# A nanobody against a BrnT family toxin

The surface this nanobody covers lies on a BrnT family toxin from unclassified Deltaproteobacteria. It takes in the toxin's N-terminal segment, a beta strand with its flanking loops, and a loop nearer the C-terminus. Every structure and effect on binding here comes from computation, not experiment.

Target sequence, possibly one domain of the protein: MVQISKFRWIEFEWDEHNVTELQGHSVEPNEAEACFYNEHAVFRNKKKSGRKYQTYKLVGKTDSGKQLLLIFFVKEKTKARSSLGSVALIRVITGWEV

Starting nanobody: QVQLQESGGGLVQAGGSLRLSCAASGSTSGIDLTGWYRQAPGKQRELLASIDDEGRTEYADSVKDRFTISRDNAKNTVYLQINSLKPEDTAVYYCNSNVPESEDEYRVYWGQGTQVTVSS

A model of the two together, with the target as the first chain:
């Protein structure tokens, strides 16, 4: 089971590095976020990379209908004391229109 | 391929109740996390309630004392009981579901919606 499929609530980590990386592909952070809330598919990357976090591919659409491929990981599985359940912290690495 | 179909909407007087259904059909071994949303004209879609494959539920504060989400796994169907309806509950009600395709893949589907209209 892809771990993120079990979280109702997600949060995003944005800093200068991943914002600049996405903007280099003409993708804004809000466009990337929209893909997680619209119809989409998520694939676990099975390639052994030595990375600390498991990476995933998302294929989804922005609110304007642009289709993106995003590479991301779940940086921390912080347990939130929330009436709405657990929260996942997502770090988008890169992405582009497909 | 999976399709979600909402039903159970309609016209109801204030104070009334409706039971909405979200039925999954097509090639699936089951639905996982499922949510009910609504969208009024000119507004953003808002999450109302969710239920996971273990039956755990979550509710938006605005509806938690009036709405109840439940599931029937044998029918691949999730229900939303909506009680004590108010005119401000008028909206198109949508469901979405996470559907596992394999150990390494899932997809998120949306239904087409069912209209709920509450008259005073």
């Amino acid at each position: 089971m892809v771990q993120i499929s079990k979280f109702r609530w997600i949060e995003f980590e944005w800093d200068e590095h991943n914002v600049t990386e996405l903007q280099g592909h003409s993708v804004e952070p809000n466009e990337a976020e929209a893909c997680f809330y619209n119809e989409h598919a998520v694939f676990r990357n099975k390639k052994k990379s030595g990375r600390k976090y498991q990476t995933y591919k998302l294929v989804g659409k922005t609110d304007s209908g642009k289709q993106l491929l995003l590479i991301f990981f779940v940086k921390e599985k912080t347990k939130a004391r929330s009436s709405l359940g657990s929260v996942a912290l997502i770090r988008v690495i890169t992405g582009w229109e497909v | 391929q999976v399709q979600l179909q909402e039903s159970g909407g309609g016209l109801v007087q204030a104070g009334g109740s409706l039971r909405l259904s979200c039925a999954a059909s097509g090639s699936t071994s089951g639905i996982d996390l499922t949510g009910w949303y609504r969208q009024a004209p000119g507004k953003q879609r808002e999450l109302l309630a969710s239920i996971d494959d273990e039956g755990r539920t979550e509710y938006a504060d605005s509806v938690k004392d009036r709405f109840t989400i439940s599931r029937d796994n044998a029918k691949n169907t999730v229900y939303l009981q909506i009680n004590s309806l108010k005119p401000e509950d008028t909206a198109v009600y949508y469901c979405n579901s996470n559907v596992p395709e394999s150990e390494d893949e899932y997809r998120v589907y949306w239904g087409q919606g069912t209209q709920v209209t509450v008259s005073s």

Numbering is sequential along each chain, with no antibody scheme. At the start, the binder's CDR3 runs along the target's strand, where Asp104, Tyr106 and Val108 form backbone hydrogen bonds with target Arg44, Val42 and His40, respectively. Binder Leu33 and Ser50 rest against target Arg8, while Glu58 reaches target Leu84. Each mutant is built on, and compared with, the incumbent, meaning the best design so far.

## Around target Arg8 and Ala41

Under Ser50Pro, the interface is predicted to become much weaker. The CDR2 serine lies against target Arg8, whereas the mutant cannot be placed reliably on the target. Proline lacks a backbone NH and restricts the chain, so it may distort this strand of the nanobody.

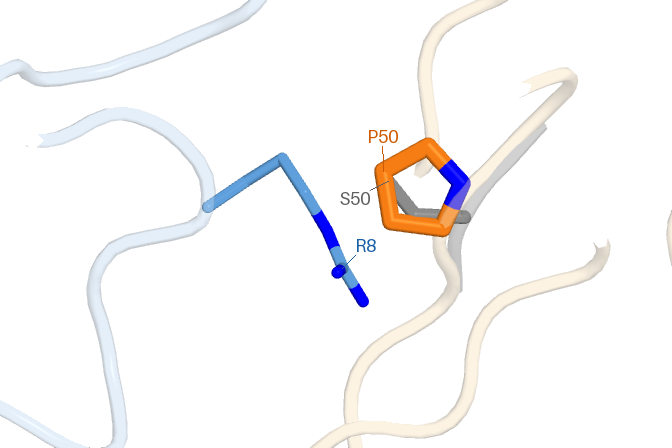
Ser50Pro overlaid on the earlier pose near target Arg8, with the old side chain gray, the new one orange and target residues blue. Only one of the repeated predictions is pictured each time, with dashes for its possible hydrogen bonds; the discussion ignores those that don't recur across predictions.

As a result of Arg107Gln, a great deal of predicted affinity is lost. The CDR3 arginine leans on target Ala41, and with glutamine there is no dependable binding geometry. Alanine offers only a methyl group, which a polar amide may cover less well than arginine's longer hydrocarbon stem.

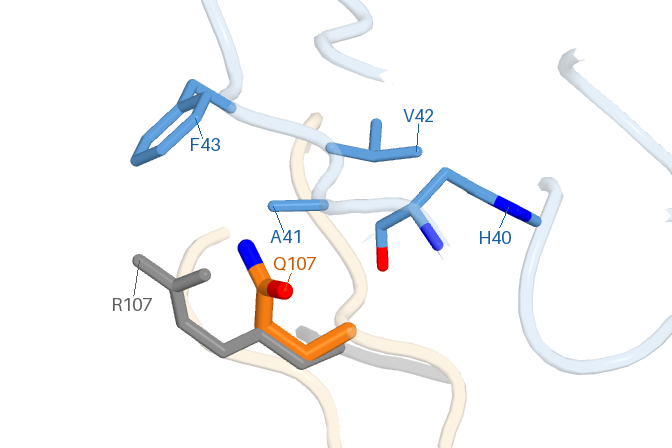
Arg107Gln overlaid on the earlier pose beside target His40, Ala41, Val42 and Phe43.

In the Asn96Tyr variant, the modelled interaction is greatly weakened. Asn96, at the base of CDR3, has no consistent partner on the target, and tyrosine only grazes target Arg8. The binder's Tyr37 gains contact with the target's Tyr37, but Tyr106 leaves target Val2 and Trp110 loses its backbone hydrogen bond to target Glu39. The bulky ring probably disturbs how CDR3 sits.

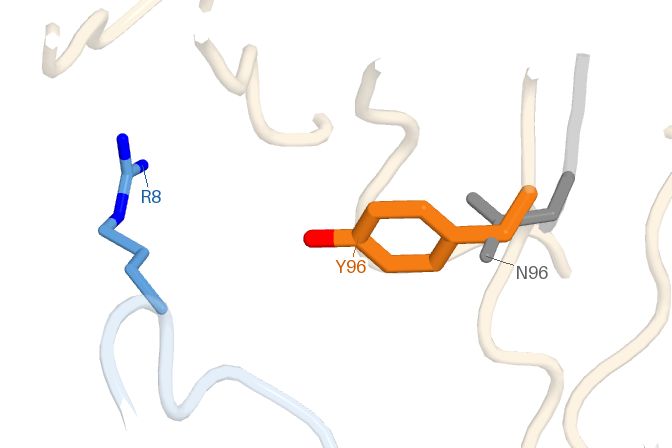
Asn96Tyr near target Arg8.

Under Leu33Pro/Gly35Asn, the predicted interface becomes weaker. In CDR1, proline keeps leucine's contact with target Arg8, and asparagine brushes that arginine where glycine made no regular contact. Binder Glu58 gains a salt bridge to it, among other new contacts, but Trp110 lets go of target Glu39 entirely. Neither substitution can be blamed individually.

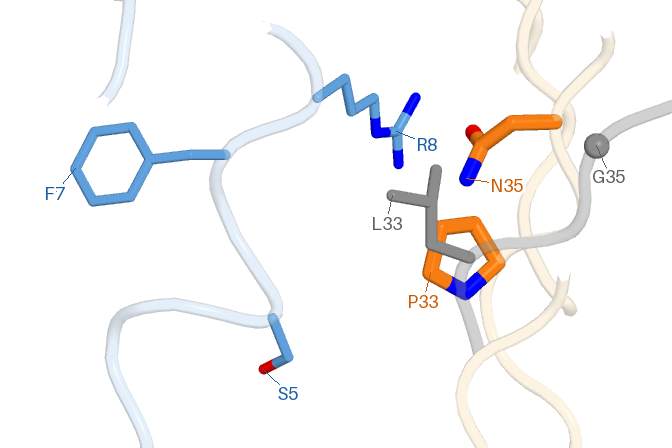
Leu33Pro/Gly35Asn beside target Ser5, Phe7 and Arg8.

## CDR3 and its neighbors

Asp104Tyr/Arg107Tyr costs a large amount of predicted affinity. The complex is too uncertain to show what either tyrosine does. Besides replacing the arginine against target Ala41, the pair removes an aspartate that forms salt bridges with target Arg44 and Lys46. A neutral ring cannot supply that charge pairing, a plausible reason for the loss.

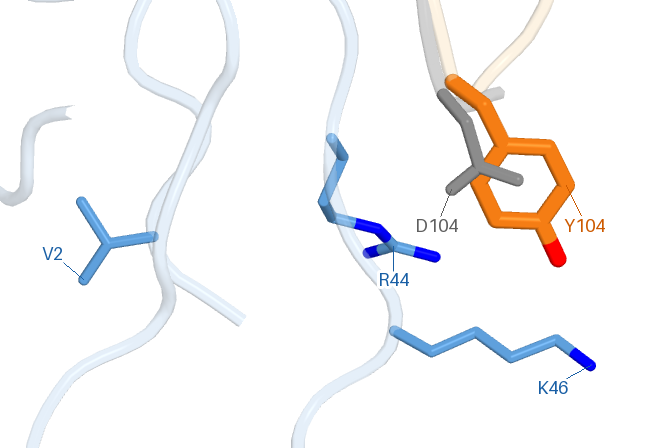
Asp104Tyr with target Val2, Arg44 and Lys46.

In the Asn98Gly variant, the computed interaction is much weakened. The CDR3 asparagine hydrogen-bonds to the backbone of target Ser5, and the glycine mutant finds no convincing placement. Removing the side chain probably takes away an anchor and loosens the loop as well.

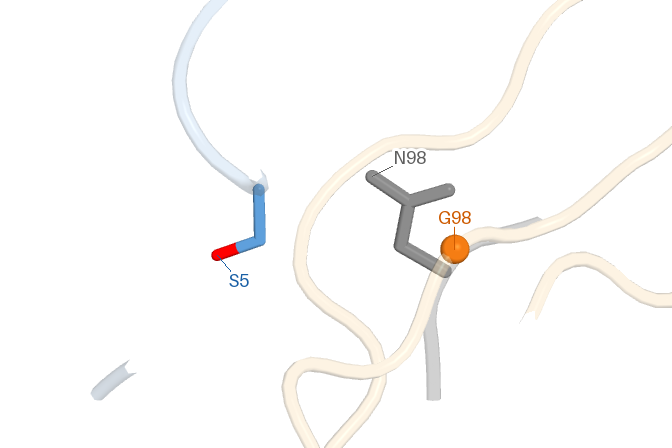
Asn98Gly overlaid on the earlier pose next to target Ser5.

Under Gly35Pro/Glu103Trp, the interface is expected to become far weaker. Gly35 has no regular target contact, while Glu103 shares a backbone hydrogen bond with target Met1. The mutant's position is unresolved, so contacts cannot explain the result. Proline might strain the fold, or tryptophan might crowd the CDR3 tip.

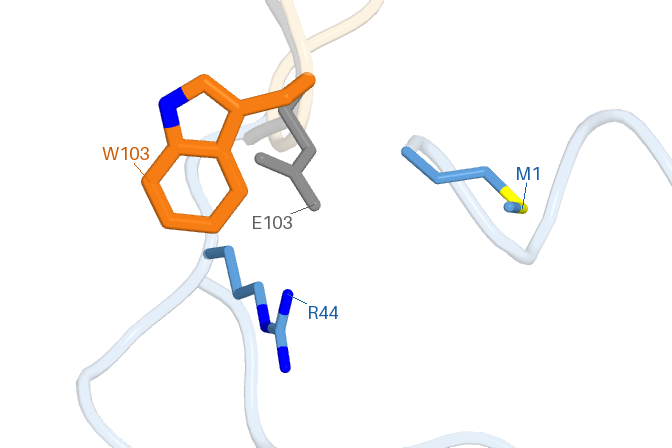
Glu103Trp near target Met1 and Arg44.

As a result of Glu105Trp/Val108Gln, predicted affinity is lost. Tryptophan keeps glutamate's contact with target Phe43 and extends to Ala41. Glutamine preserves valine's backbone bond and contact with target His40, and binder Tyr106 now bonds to that histidine too. However, Asp104 loses its packing against target Arg44 and Lys46 and its salt bridge to the latter. The extra bulk may pull this acidic anchor out of place.

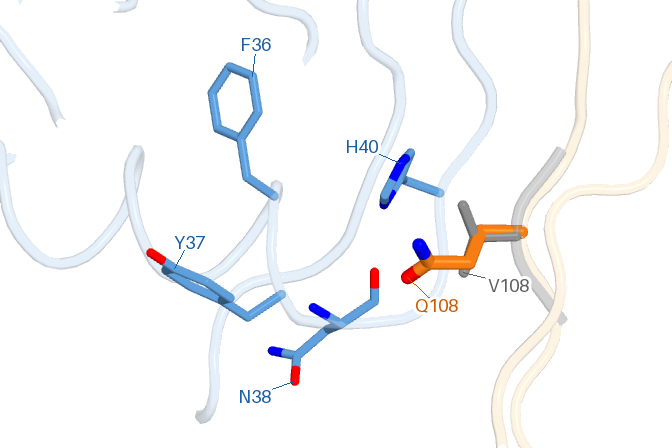
Val108Gln among target Phe36, Tyr37, Asn38 and His40.

## The Leu84 loop, Phe43 and the N-terminal helix

In the Glu58Ser/Glu105Asp variant, the predicted interaction is sharply weakened, and no trustworthy complex emerges. Glu58 in CDR2 had touched target Leu84 and bonded to the backbone of Leu84 and Gly85, which serine may be too short to reach. Aspartate at 105 also offers less hydrocarbon to target Phe43 than glutamate does. Either could matter.

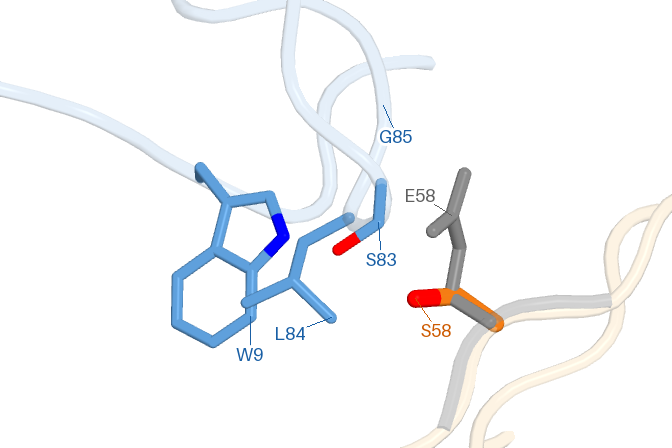
Glu58Ser overlaid on the earlier pose by target Trp9, Ser83, Leu84 and Gly85.

Under Glu58Asp/Pro100Tyr/Glu105Met, the interface is predicted to become stronger. Asp58 gives up glutamate's hydrogen bonds but contacts target Trp9 as well as Leu84. Where Pro100 had no lasting contact, tyrosine rests against target Ser5 and hydrogen-bonds to it. Methionine gives target Phe43 a flexible, nonpolar partner, which should suit an aromatic ring better than a carboxylate does.

There are apparent costs: binder Arg56 comes close to the similarly charged target Lys6, and Trp110 loses its bond to target Glu39. The credit cannot be divided among the three substitutions, and all enter the incumbent.

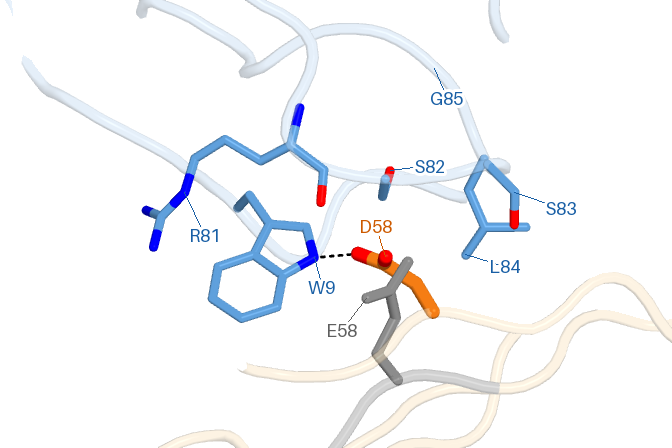
Glu58Asp beside target Trp9 and the loop from Arg81 to Gly85.

As a result of Asp32Tyr/Tyr59Asn, computed affinity drops. In this incumbent, CDR1's Asp32 hydrogen-bonds to target Ser5 and forms a salt bridge with Lys6. Tyrosine merely lies against the serine, and Asn59 loses the faint touch Tyr59 had with target Trp9. The Asp53 bridge to target Lys6 and the Asn98 bond to target Ser5 also vanish, so the loss plausibly reflects a thinner polar network around this helix.

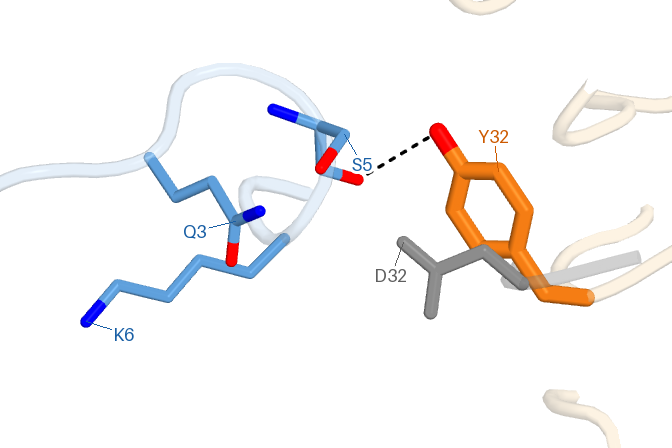
Asp32Tyr near target Gln3, Ser5 and Lys6.

## CDR2 and the strand contacts

In the Ser50Asp/Tyr109Phe variant, the modelled interaction is greatly weakened. Aspartate adds a salt bridge to serine's contact with target Arg8, and phenylalanine skims target Glu39 just as tyrosine does. Meanwhile, binder Leu47 trades target Trp9 for Leu84, and Trp110 loses contact with target Glu39. The new bridge may not repay the cost of partly burying a charge, though the second substitution clouds that reading.

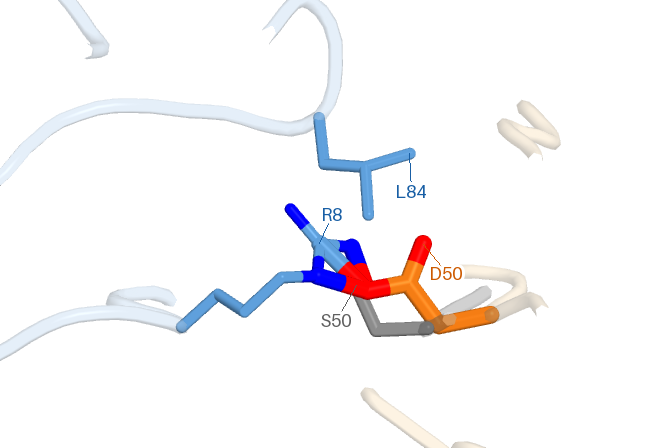
Ser50Asp with target Arg8 and Leu84.

Under Glu54Arg/Arg107Ile, the predicted interface becomes stronger. Neither residue at CDR2 position 54 consistently touches the target. Isoleucine takes over the contact with target Ala41, a sensible match of nonpolar groups.

The nanobody also settles differently. Its framework Gln44 meets target Trp9 and bonds to the Ile10 backbone, and its Arg45 meets target Tyr37, while its Asp32 releases target Ser5 and Lys6. Those Asp32 contacts are evidently dispensable in this arrangement. Both substitutions join the incumbent, their separate contributions unknown.

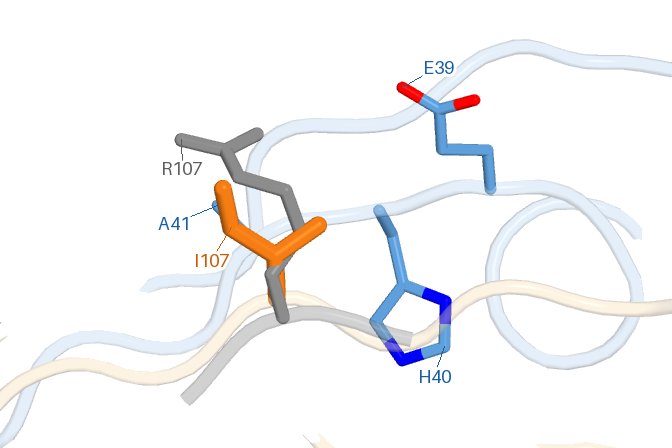
Arg107Ile beside target Glu39, His40 and Ala41.

With Met105Val/Ile107Tyr, predicted affinity is neither appreciably gained nor lost. Valine still contacts target Phe43 and tyrosine still contacts Ala41, while a hydrogen bond to target Gln3 passes from binder Asn98 to Tyr100. These positions seem to accept different hydrophobic shapes. Tolerance of Tyr107 here also points toward Asp104Tyr in the earlier double mutant, although the background differs. The incumbent keeps Met105 and Ile107.

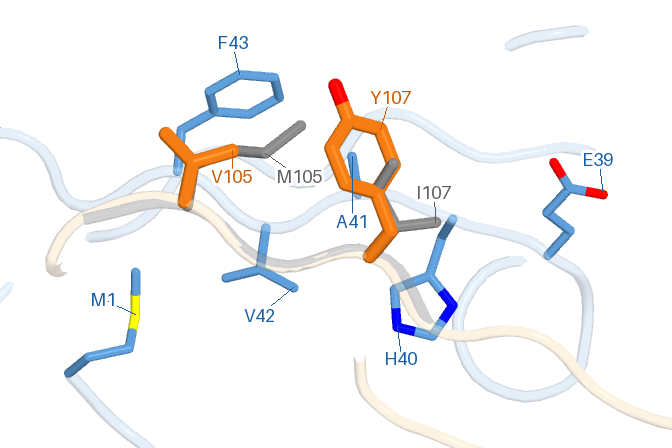
Met105Val/Ile107Tyr with target Met1 and the stretch from Glu39 to Phe43.

In the Ser50Glu/Tyr109Asp variant, the computed interaction is severely weakened, with no reliable placement. In the incumbent, Ser50 just brushes target Leu84 and Tyr109 lies against target Glu39. The pair therefore puts one acid near a hydrophobic side chain and another near a like charge, and both could be unfavorable.

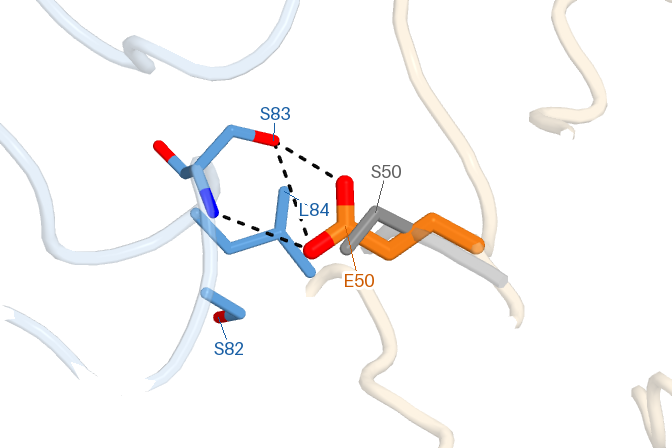
Ser50Glu near target Ser82, Ser83 and Leu84.

## Around target Ser5, His40 and Trp9

Under Asn98Thr, the interface is predicted to become much stronger. Asparagine bonds to target Gln3 and Ser5, whereas threonine bonds only to Ser5. Binder Tyr100 takes over Gln3, and binder Tyr37 gains a bond to the target's Ser5 backbone. Some contacts go, including Gln44 with target Ile10, Tyr100 with target Met1 and Ile107 with target Ala41.

This substitution stands alone, so it earns the credit and enters the incumbent. Unlike glycine, threonine keeps a hydrogen-bonding group, and its compact, branched shape may steady CDR3 and let its neighbors fit better.

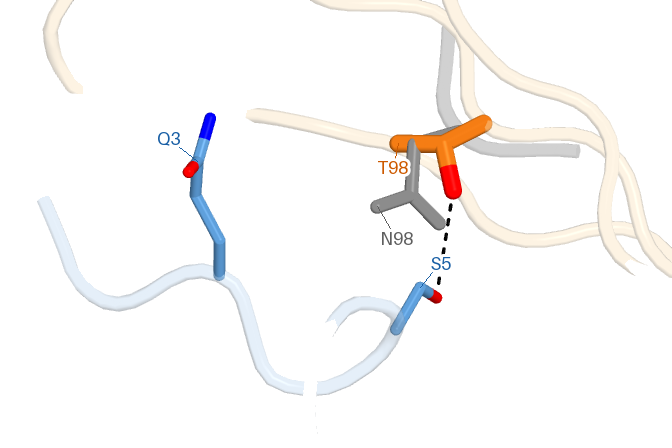
Asn98Thr with target Gln3 and Ser5.

As a result of Val108His, much predicted affinity is lost. Histidine retains valine's backbone bond and contact with target His40, adds another hydrogen bond to it and reaches target Ser5. Yet binder Glu46 leaves target Trp9, and Asp104 loses its contact and salt bridge with target Lys46. That bridge also broke in the Gln108 mutant, suggesting that a larger polar residue here displaces CDR3.

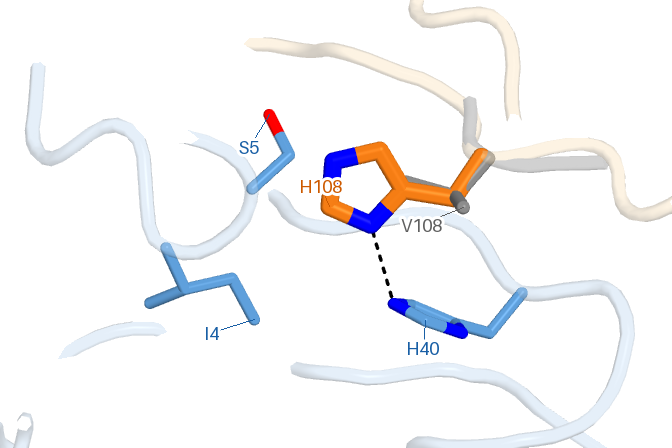
Val108His among target Ile4, Ser5 and His40.

In the Ser50Pro variant of this incumbent, the modelled interaction is greatly weakened. Serine now has no persistent target contact, while proline touches target Arg8, Trp9 and Leu84. The binder moves, gaining further contacts through Leu47, Asp58 and Ile107, but its Tyr37 loses the bond to target Ser5, and its Gln44 and Glu46 leave target Trp9. Serine's value may lie in preserving the binder's shape and orientation.

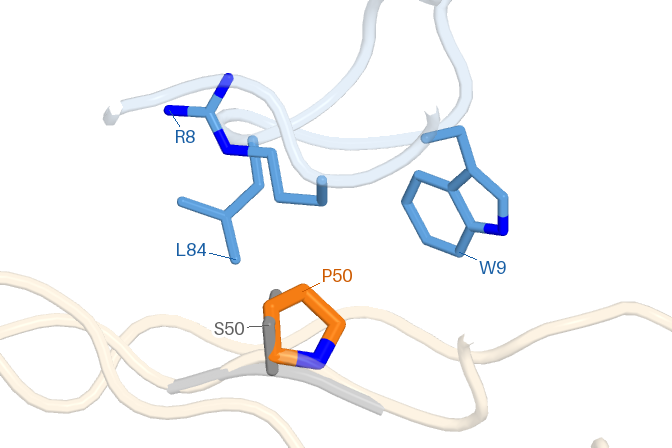
Ser50Pro beside target Arg8, Trp9 and Leu84, with the old binder overlaid on the new pose.

## What the target favors

The best design carries Glu54Arg/Glu58Asp/Asn98Thr/Pro100Tyr/Glu105Met/Arg107Ile. Its complex is modelled with confidence, and its predicted binding is far better than the starting nanobody's.

Final sequence: QVQLQESGGGLVQAGGSLRLSCAASGSTSGIDLTGWYRQAPGKQRELLASIDDRGRTDYADSVKDRFTISRDNAKNTVYLQINSLKPEDTAVYYCNSTVYESEDMYIVYWGQGTQVTVSS

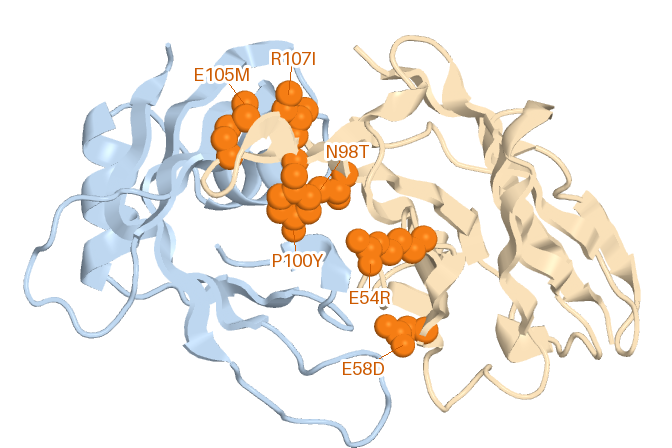
The whole final complex, with the target pale blue, the binder pale orange and side chains that differ from the start as orange spheres.

The predictions favor a CDR3 that pairs its backbone with target His40, Val42 and Arg44 through binder positions 108, 106 and 104. Along it, they favor an acid at 104 for target Arg44 and Lys46, and compact valine at 108. Hydrophobic residues suit 105, against target Phe43, and 107, although Ile107 ends up without a steady contact.

At the target's N-terminal end, the clearest preference is threonine at 98, bonding to Ser5, accompanied by binder Tyr100 at target Gln3 and binder Tyr37 at the Ser5 backbone. The framework supplies much of the rest: Leu47 covers target Lys6 through Arg8 and Leu84, Gln44 and Glu46 meet target Trp9, and Arg45 and Trp110 meet target Tyr37. In CDR2, Asp58 holds target Ser83 and Leu84.

The predictions argue against proline at 50, tyrosine at 96, glycine at 98, glutamine at 107 and histidine at 108. Acids at 50 and replacements for Gly35 also fare poorly, though they appear only in combinations. A new local contact is often a poor trade here when it unsettles the Asp104 salt bridges or the framework's hold on the target.